# A nanobody against an arginine-rich face

The most distinctive feature of this site is an arginine on the target that meets three binder residues at once, with more arginines close by. Any binder here has to answer a lot of positive charge, with only small greasy patches between.

The target is a TfoX N-terminal domain-containing protein from Aurantimonadaceae: MDEAFLRDLFRSVPDVTIRRLFGGQGIYSRGHILALVIRGSLYLKGDAESEFLYVGAGLERWSYQRTGMAPVNMPYWRFPEDAFDDPDEAERWIAVADAAARRSARAEDKGDRTASGRKARGRPAGKARRLASSR

The binder is a nanobody, numbered sequentially along the chain shown, and its starting sequence is: QVQLVESGGGLVQVGGSLRLSCVVSGSVSRILMTGWYRQAPGKRREMVADIYSNGSISYAGSVKGRFTISRDNAKKTSYLQMNNVKPEDTGVYYCRLLSGLLYWGQGTQVTVSS

This is the structural model for those sequences.
Amino acid sequence: MDEAFLRDLFRSVPDVTIRRLFGGQGIYSRGHILALVIRGSLYLKGDAESEFLYVGAGLERWSYQRTGMAPVNMPYWRFPEDAFDDPDEAERWIAVADAAARRSARAEDKGDRTASGRKARGRPAGKARRLASSR
Amino acid sequence: QVQLVESGGGLVQVGGSLRLSCVVSGSVSRILMTGWYRQAPGKRREMVADIYSNGSISYAGSVKGRFTISRDNAKKTSYLQMNNVKPEDTGVYYCRLLSGLLYWGQGTQVTVSS
Repeated sequence: MDEAFLRDLFRSVPDVTIRRLFGGQGIYSRGHILALVIRGSLYLKGDAESEFLYVGAGLERWSYQRTGMAPVNMPYWRFPEDAFDDPDEAERWIAVADAAARRSARAEDKGDRTASGRKARGRPAGKARRLASSR
Repeated sequence: QVQLVESGGGLVQVGGSLRLSCVVSGSVSRILMTGWYRQAPGKRREMVADIYSNGSISYAGSVKGRFTISRDNAKKTSYLQMNNVKPEDTGVYYCRLLSGLLYWGQGTQVTVSS
């Protein structure tokens, strides 16, 4: 996804950096990841306190599955399509993701472990079939 | 209906201190974050400080070490203590609250003079 577009979309959070990840991009604010781009789709970070908002909006959670293993649900949900064209909604959802990222960073810094602390980031598994439609 | 009301703004001399307050009226559930933003004339509003539901705090680099955010949940109030203020701290200060929706206050003017 275009970096200038991403920087403009995330303008409401400070110190945005965009780093390449294997197969995609990570969006960081003040050194902590809050969003992923995987196969052209934008996903926002969530946590136990915020996931009810993503679920209540019917947003797809990113997951991957290796052959012979159970799916691994990652703490990232699809950015709402209608928010791309609605600055107030984009700001709201980005604030949700930023707050989750900041809560998670504090837990990791203090040595407090969450279920997500051992999961791989940025690797799509369950939604790979969407790649061809972006072309 | 939920309203955020800022107070405590005004004129302050360079190097001085000022304390801003934001009172939440109405019922909110699941407060995920409370924070302060500011806007100088002709500029975009920018983050100043956030306090998250788990108690963690984040500051803009330009205010770190000079400003302190805090909250009093019993009073449904957040505070921004501004110390050692500089001319670049002049602007309208807005409180905001994330609770499923994103709420903003009306703003309070802070003017730093020599």

The structures and the effects on binding alike come from a predictive model's judgement of the interface; none of it is measured.

The arginine in question is the target's Arg103. In the starting design, the binder's CDR2 residues Ser53 and Asn54 hydrogen-bond to it, as does the backbone of Leu32 in CDR1. CDR2 also lies along the target's Ala99, Arg102 and Arg106, while CDR3 covers Glu91, Arg92, Ala95 and Val96.

## CDR3 over Arg92, CDR2 over Arg103

The first round makes one swap in CDR3, G100R. It is predicted to weaken binding sharply, and the start remains the running best. Gly100 gives a backbone hydrogen bond to the target's Arg92. With arginine there, the model no longer settles on a trustworthy arrangement, so the contacts cannot say what goes wrong.

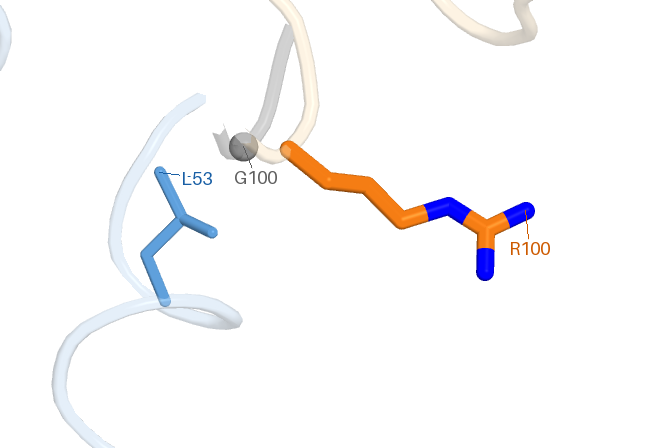
G100R drawn on the earlier design's pose, with the old side chain gray, the new one orange and the target's Leu53 blue. In every panel, a dashed line is a polar contact in that particular model; the text goes by what most predictions agree on, which may be fewer bonds.

The next round changes two CDR2 residues, S53R + S56E. Predicted affinity falls steeply, and neither swap is kept. Ser53 hydrogen-bonds to the target's Glu49 and Arg103, and Ser56 lies against Arg106; the variant has no dependable pose. An arginine at 53 may be repelled by Arg103, but the round does not separate the two swaps.

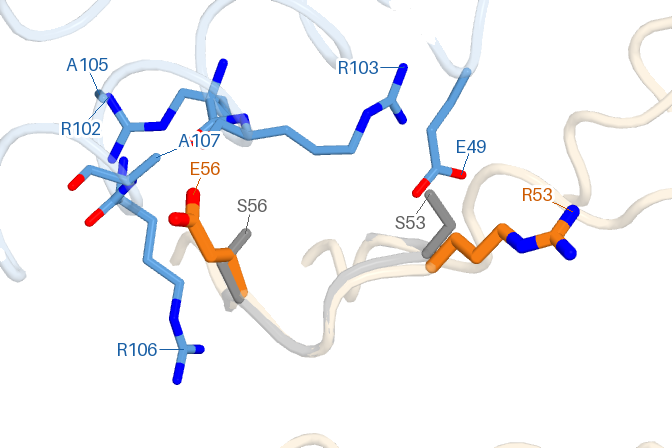
S53R and S56E drawn on the earlier design's pose, near the target's Glu49, Arg103 and Arg106.

Back in CDR3, the swaps are R96K + L98P. The pair is a far poorer predicted binder, so the running best stands. Arg96 only grazes the target's Glu91 and Ala95, whereas Leu98 sits firmly against Ala95 and Val96. The pose becomes unreliable. Proline's smaller side chain perhaps covers that nonpolar patch less well, though the lysine cannot be cleared of blame.

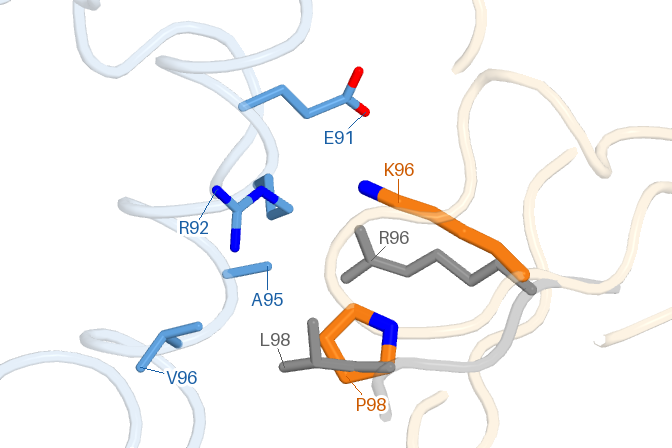
R96K and L98P drawn on the earlier design's pose, beside the target's Glu91, Ala95 and Val96.

CDR2 is changed again with Y52R + S53T. This round underperforms in silico by a wide margin, and the start is retained. Tyr52 rests on the target's Ala99 and Arg102, next to Ser53 with its hydrogen bonds to Glu49 and Arg103. The model loses confidence in the placement. Arginine at 52 would bring positive charge towards Arg102, a likely problem, but threonine changes at the same time.

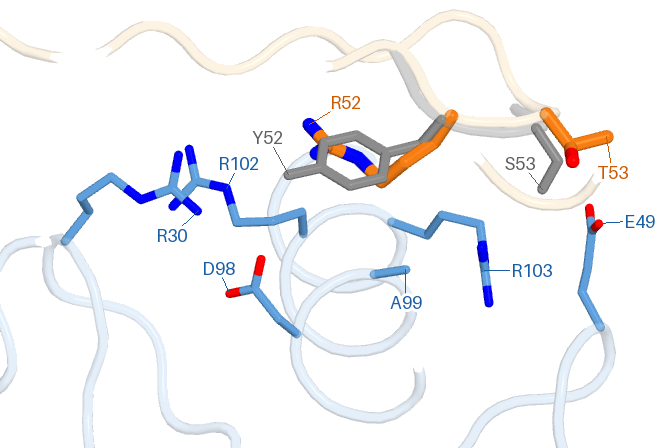
Y52R and S53T drawn on the earlier design's pose, near the target's Ala99, Arg102 and Arg103.

## The acidic side of CDR2

Two CDR2 positions change together in Y52L + S58D. The pair is predicted to strengthen binding, and both swaps are carried forward. Leu52 keeps the tyrosine's contact with the target's Ala99 and Arg102. Position 58 trades a hydrogen bond to the target's Arg30 for a salt bridge with it. Elsewhere, the binder's Asp50 now pairs with the target's Arg30 and Arg102, and Arg96 with Glu91, while Leu32 loses its contacts with Glu49 and Arg103. Added negative charge facing arginines is a plausible reason for the gain, although the leucine's share is unknown.

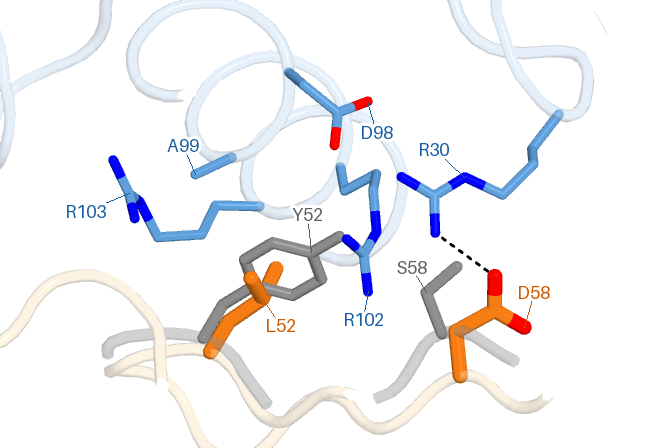
Y52L and S58D near the target's Arg30, Ala99 and Arg102.

The following round joins CDR2 and CDR3 in D50E + L102W. It is predicted to weaken binding severely, and the running best is unchanged. Asp50 holds salt bridges with the target's Arg30 and Arg102 despite the like charge of Asp98 nearby; Leu102 lies on Glu91 and Arg92. No reliable pose survives. Both new side chains are larger, which may be more than the interface can take, but the fault cannot be assigned to either.

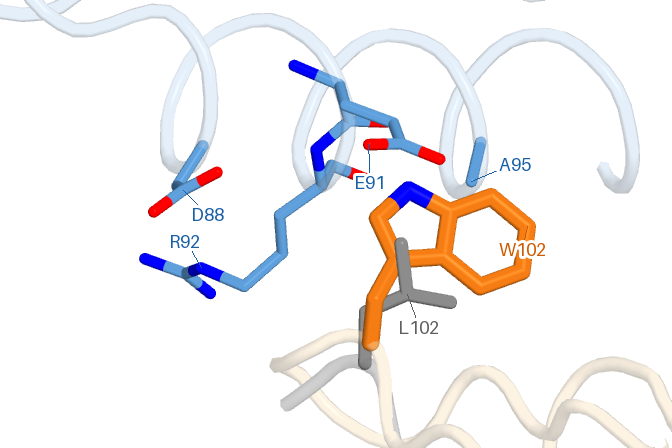
L102W drawn on the earlier design's pose, beside the target's Glu91, Arg92 and Ala95.

A single CDR2 swap follows, L52I. Predicted affinity is essentially unchanged, and leucine stays. Isoleucine still covers the target's Ala99 and Arg102 and also reaches Arg103, while the binder's Met33 gains contact with Ala99. The two side chains match in size and greasiness, which probably explains the tie.

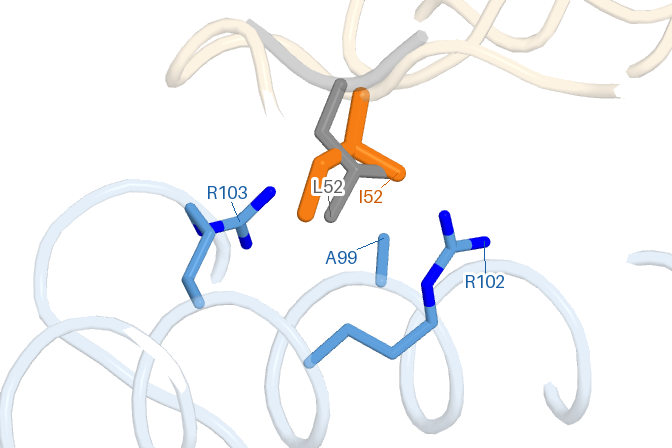
L52I against the target's Ala99, Arg102 and Arg103.

## CDR1 and the outer contacts of CDR3

In CDR1, the binder's own Arg30 is changed in R30S. The result is level with the running best, which is kept. In that design the arginine makes only slight contact with the target's Glu49, and the serine makes equally slight contact with Phe52. With so little contact at stake, a neutral prediction is unsurprising.

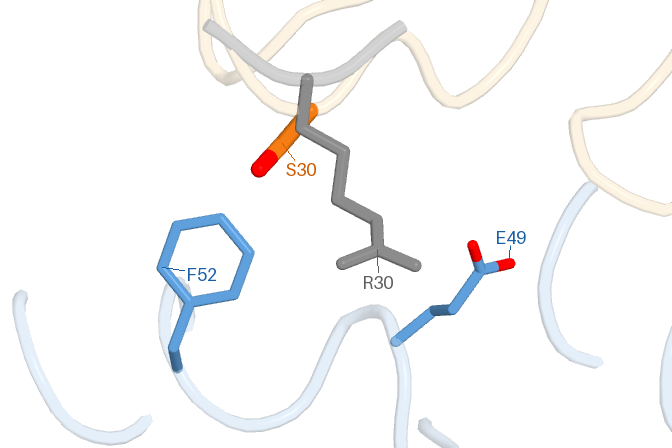
R30S in the binder, near the target's Glu49 and Phe52.

CDR3 takes the next swap, L102M. It performs on par in silico and is not carried forward. Methionine lies on the target's Glu91 and Arg92 just as leucine does. Met33 picks up Ala99, and Asp50 loses its salt bridge with the target's Arg30. Methionine is also nonpolar and of similar size, so it likely does the same job.

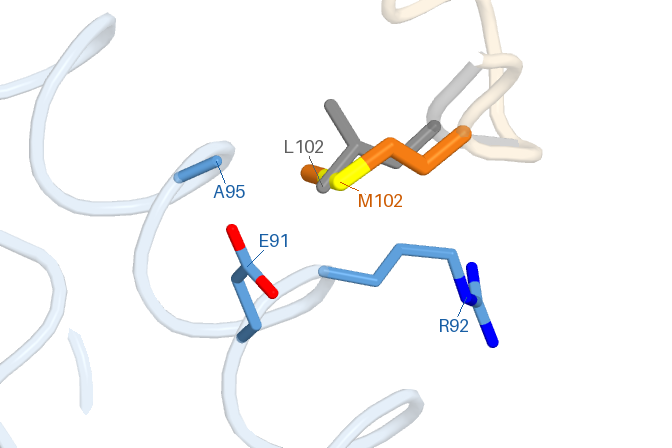
L102M against the target's Glu91, Arg92 and Ala95.

One CDR2 and one CDR3 residue change in S56Y + R96V. The pair is a poorer predicted binder, and the running best holds. Tyr56 replaces a hydrogen bond to the target's Arg106 with broader contact on Arg102 and Arg106. Val96 has no lasting contact where Arg96 had a salt bridge with Glu91. Losing that charge pair may be the cost, though the tyrosine is not tested apart from it.

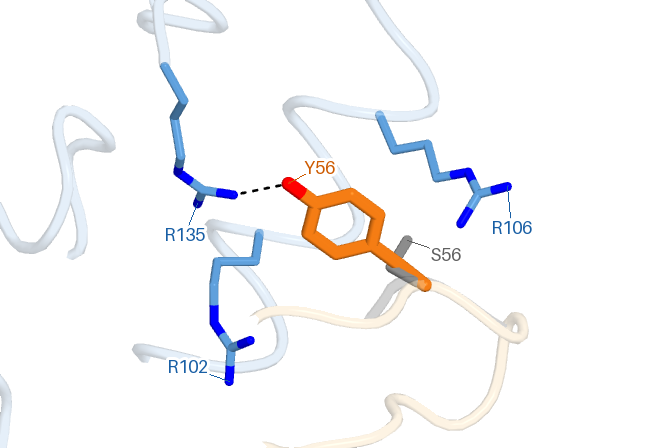
S56Y beside the target's Arg102 and Arg106.

Then D50S + L102I alters CDR2 and CDR3 together. Predicted affinity decreases drastically, and both swaps are dropped. Asp50 had been paired with the target's Arg30 and Arg102, and Leu102 had covered Glu91 and Arg92. The model offers no firm pose for the variant. Serine carries no charge to offer those arginines, a reasonable suspect, but isoleucine came with it.

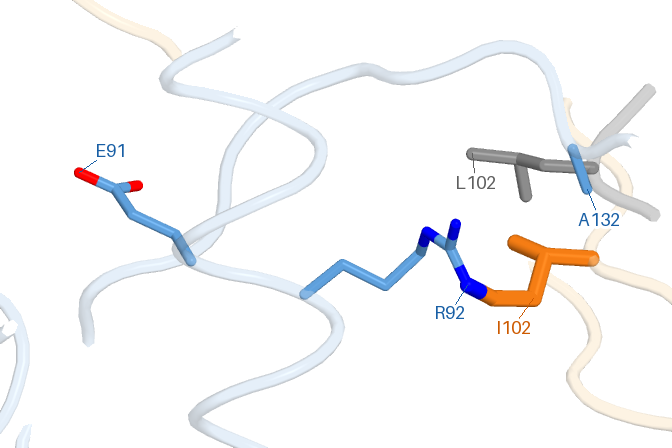
L102I drawn on the earlier design's pose, near the target's Glu91 and Arg92.

## CDR3 between Arg92 and Phe52

Arginine at 100 returns on the newer background, in G100R + L102F. There is no meaningful predicted change, and the running best stays. This time the pose holds: Arg100 lies on the target's Phe52 and Leu53 while its backbone keeps the hydrogen bond to Arg92. Phe102 covers Glu91, Arg92 and Ala95. Leu32 regains Glu49, but Asp50 loses its salt bridge with the target's Arg30. Those gains and losses may offset each other.

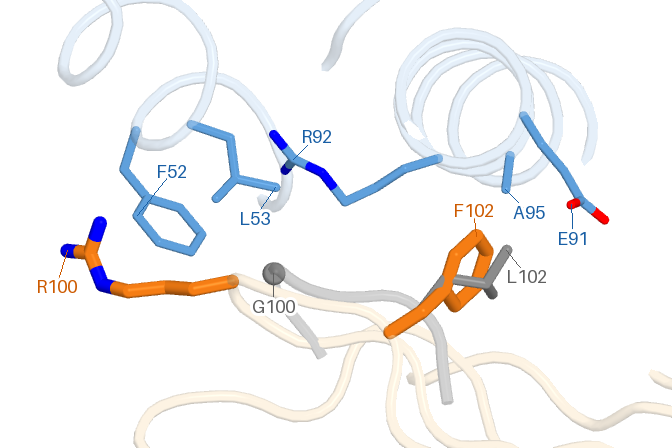
G100R and L102F near the target's Phe52, Leu53, Arg92 and Ala95.

The same arginine appears with a different partner in G100R + L101G. This version outperforms the running best in silico and replaces it. Arg100 makes the same contacts with the target's Phe52, Leu53 and Arg92, and the changes at Leu32 and Asp50 recur. Position 101 brushes Arg92 both before and after. The longer side chain at 100 plausibly adds contact area, yet the contacts do not show why this pairing does better than the previous one.

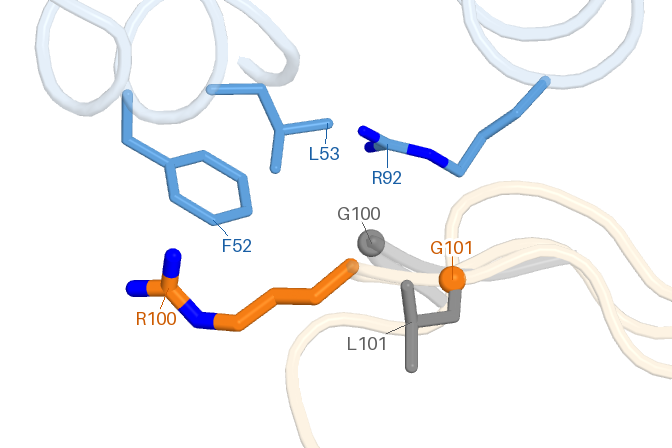
G100R and L101G near the target's Phe52, Leu53 and Arg92.

## Ser53 and its neighbors

S53G tests one CDR2 position alone. It is predicted to weaken binding greatly, and serine is retained. Ser53 hydrogen-bonds to the target's Glu49 and Arg103; glycine only skims Glu49. Ser56 gains contact with Arg106, while Arg96 loses its salt bridge with Glu91. Glycine has no polar side chain to replace the serine's, which probably accounts for much of the drop.

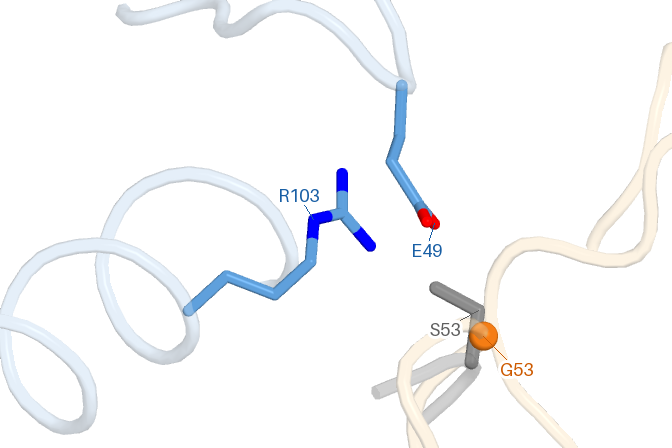
S53G beside the target's Glu49 and Arg103.

In CDR1, the swap is M33A. It is a better predicted binder and becomes the running best. Neither methionine nor alanine has lasting contact with the target. Around it, Asp58 shifts its salt bridge from the target's Arg30 to Arg102, and Arg96 leaves Glu91 to sit near Arg102, a like charge. These changes do not clearly explain the improvement.

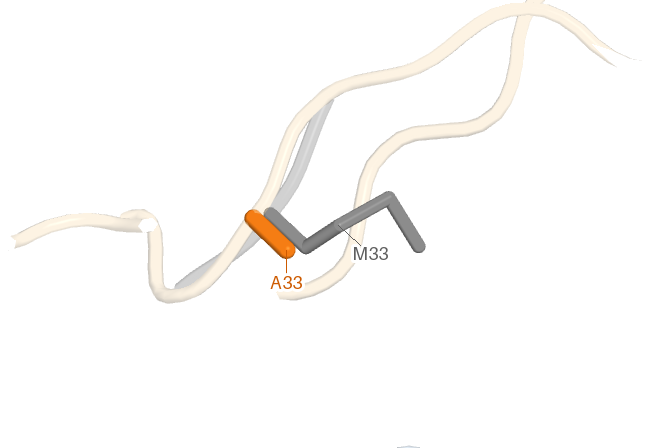
M33A in the binder, with no target residue close enough to be drawn.

CDR3 is cut back in L102G. Predicted affinity decreases, and leucine stays. Leu102 covers the target's Glu91, Arg92 and Ala95, whereas glycine scarcely meets Arg92. Asp58 and Arg96 return to their salt bridges with the target's Arg30 and Glu91, and the backbone of Asn54 gains a hydrogen bond to Arg106. Those additions evidently do not compensate, probably because the nonpolar side chain is gone.

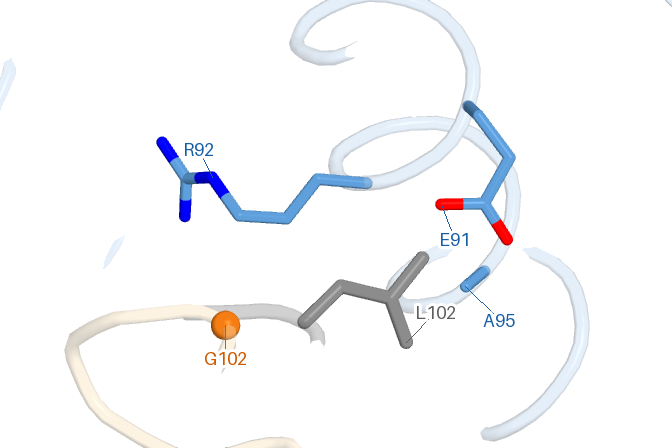
L102G beside the target's Glu91, Arg92 and Ala95.

Two adjacent CDR2 residues change in S53G + N54S. The pair underperforms in silico, and neither is adopted. Ser53 loses its hydrogen bonds to the target's Glu49 and Arg103, and Asn54 its contact with Arg103; the replacements hold nothing steadily. Less side chain to meet Arg103 is a likely cause, with the serine's own effect unresolved.

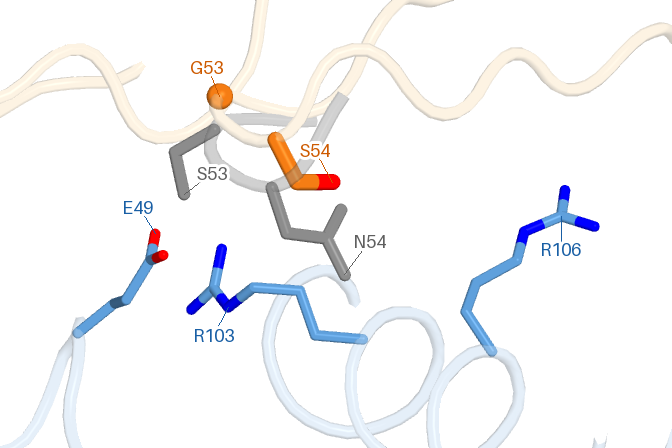
S53G and N54S near the target's Glu49, Arg103 and Arg106.

Asp50 is then changed by itself in D50N. This is predicted to weaken binding very strongly, so aspartate remains. Its salt bridge with the target's Arg102 disappears, and asparagine makes no stable contact. Asp58 moves back to the target's Arg30, which does not rescue the prediction. Asparagine is close in size but uncharged, so the missing charge is the probable reason.

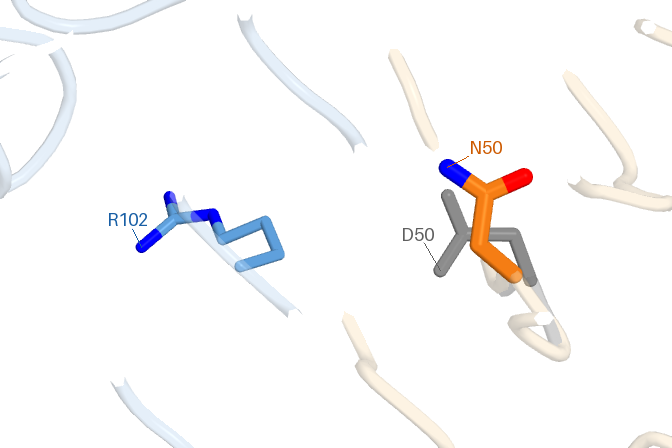
D50N beside the target's Arg102.

## What this target wants from a binder

The overall best is the design that carries Y52L, S58D, G100R, L101G and M33A, predicted to bind far more strongly than the start, with a confident modelled interface: QVQLVESGGGLVQVGGSLRLSCVVSGSVSRILATGWYRQAPGKRREMVADILSNGSIDYAGSVKGRFTISRDNAKKTSYLQMNNVKPEDTGVYYCRLLSRGLYWGQGTQVTVSS

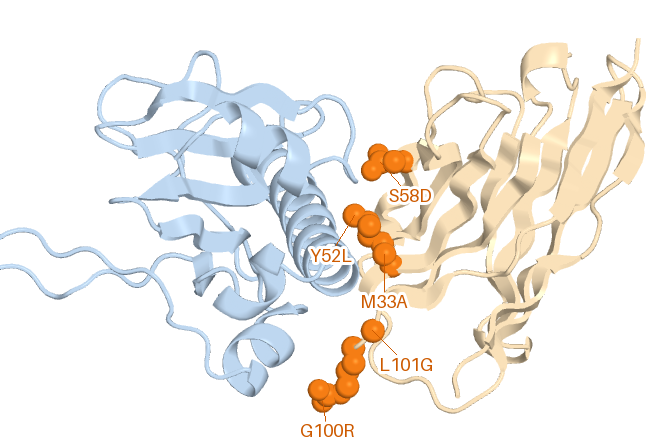
The whole final complex, with the target pale blue, the binder pale orange and the side chains that differ from the start as orange spheres.

The predictions favor negative charge in CDR2 against the target's arginines. Aspartate at 50 is the firmest case: asparagine alone fails badly, and the glutamate and serine versions fail too, each with a second swap. Aspartate at 58 looks useful, though it arrived with Leu52.

At 53, a small polar serine suits Glu49 and Arg103. Glycine is costly by itself, and the arginine and threonine rounds also did poorly, in company. Position 52 accepts leucine or isoleucine over Ala99 and Arg102; arginine there is a risk.

In CDR3, the predictions favor a mid-sized nonpolar side chain at 102. Methionine matches leucine, glycine loses, and the larger or branched options were tried only in pairs. Leucine at 98 is best kept over Ala95 and Val96. Arginine at 100 beside glycine at 101 is favored on the improved background, but arginine at 100 failed on the original one, so its value depends on context.

Alanine at 33 helps for reasons the contacts leave open, and the binder's position 30 seems tolerant. Above all, avoid removing the charge at 50 or the serine at 53.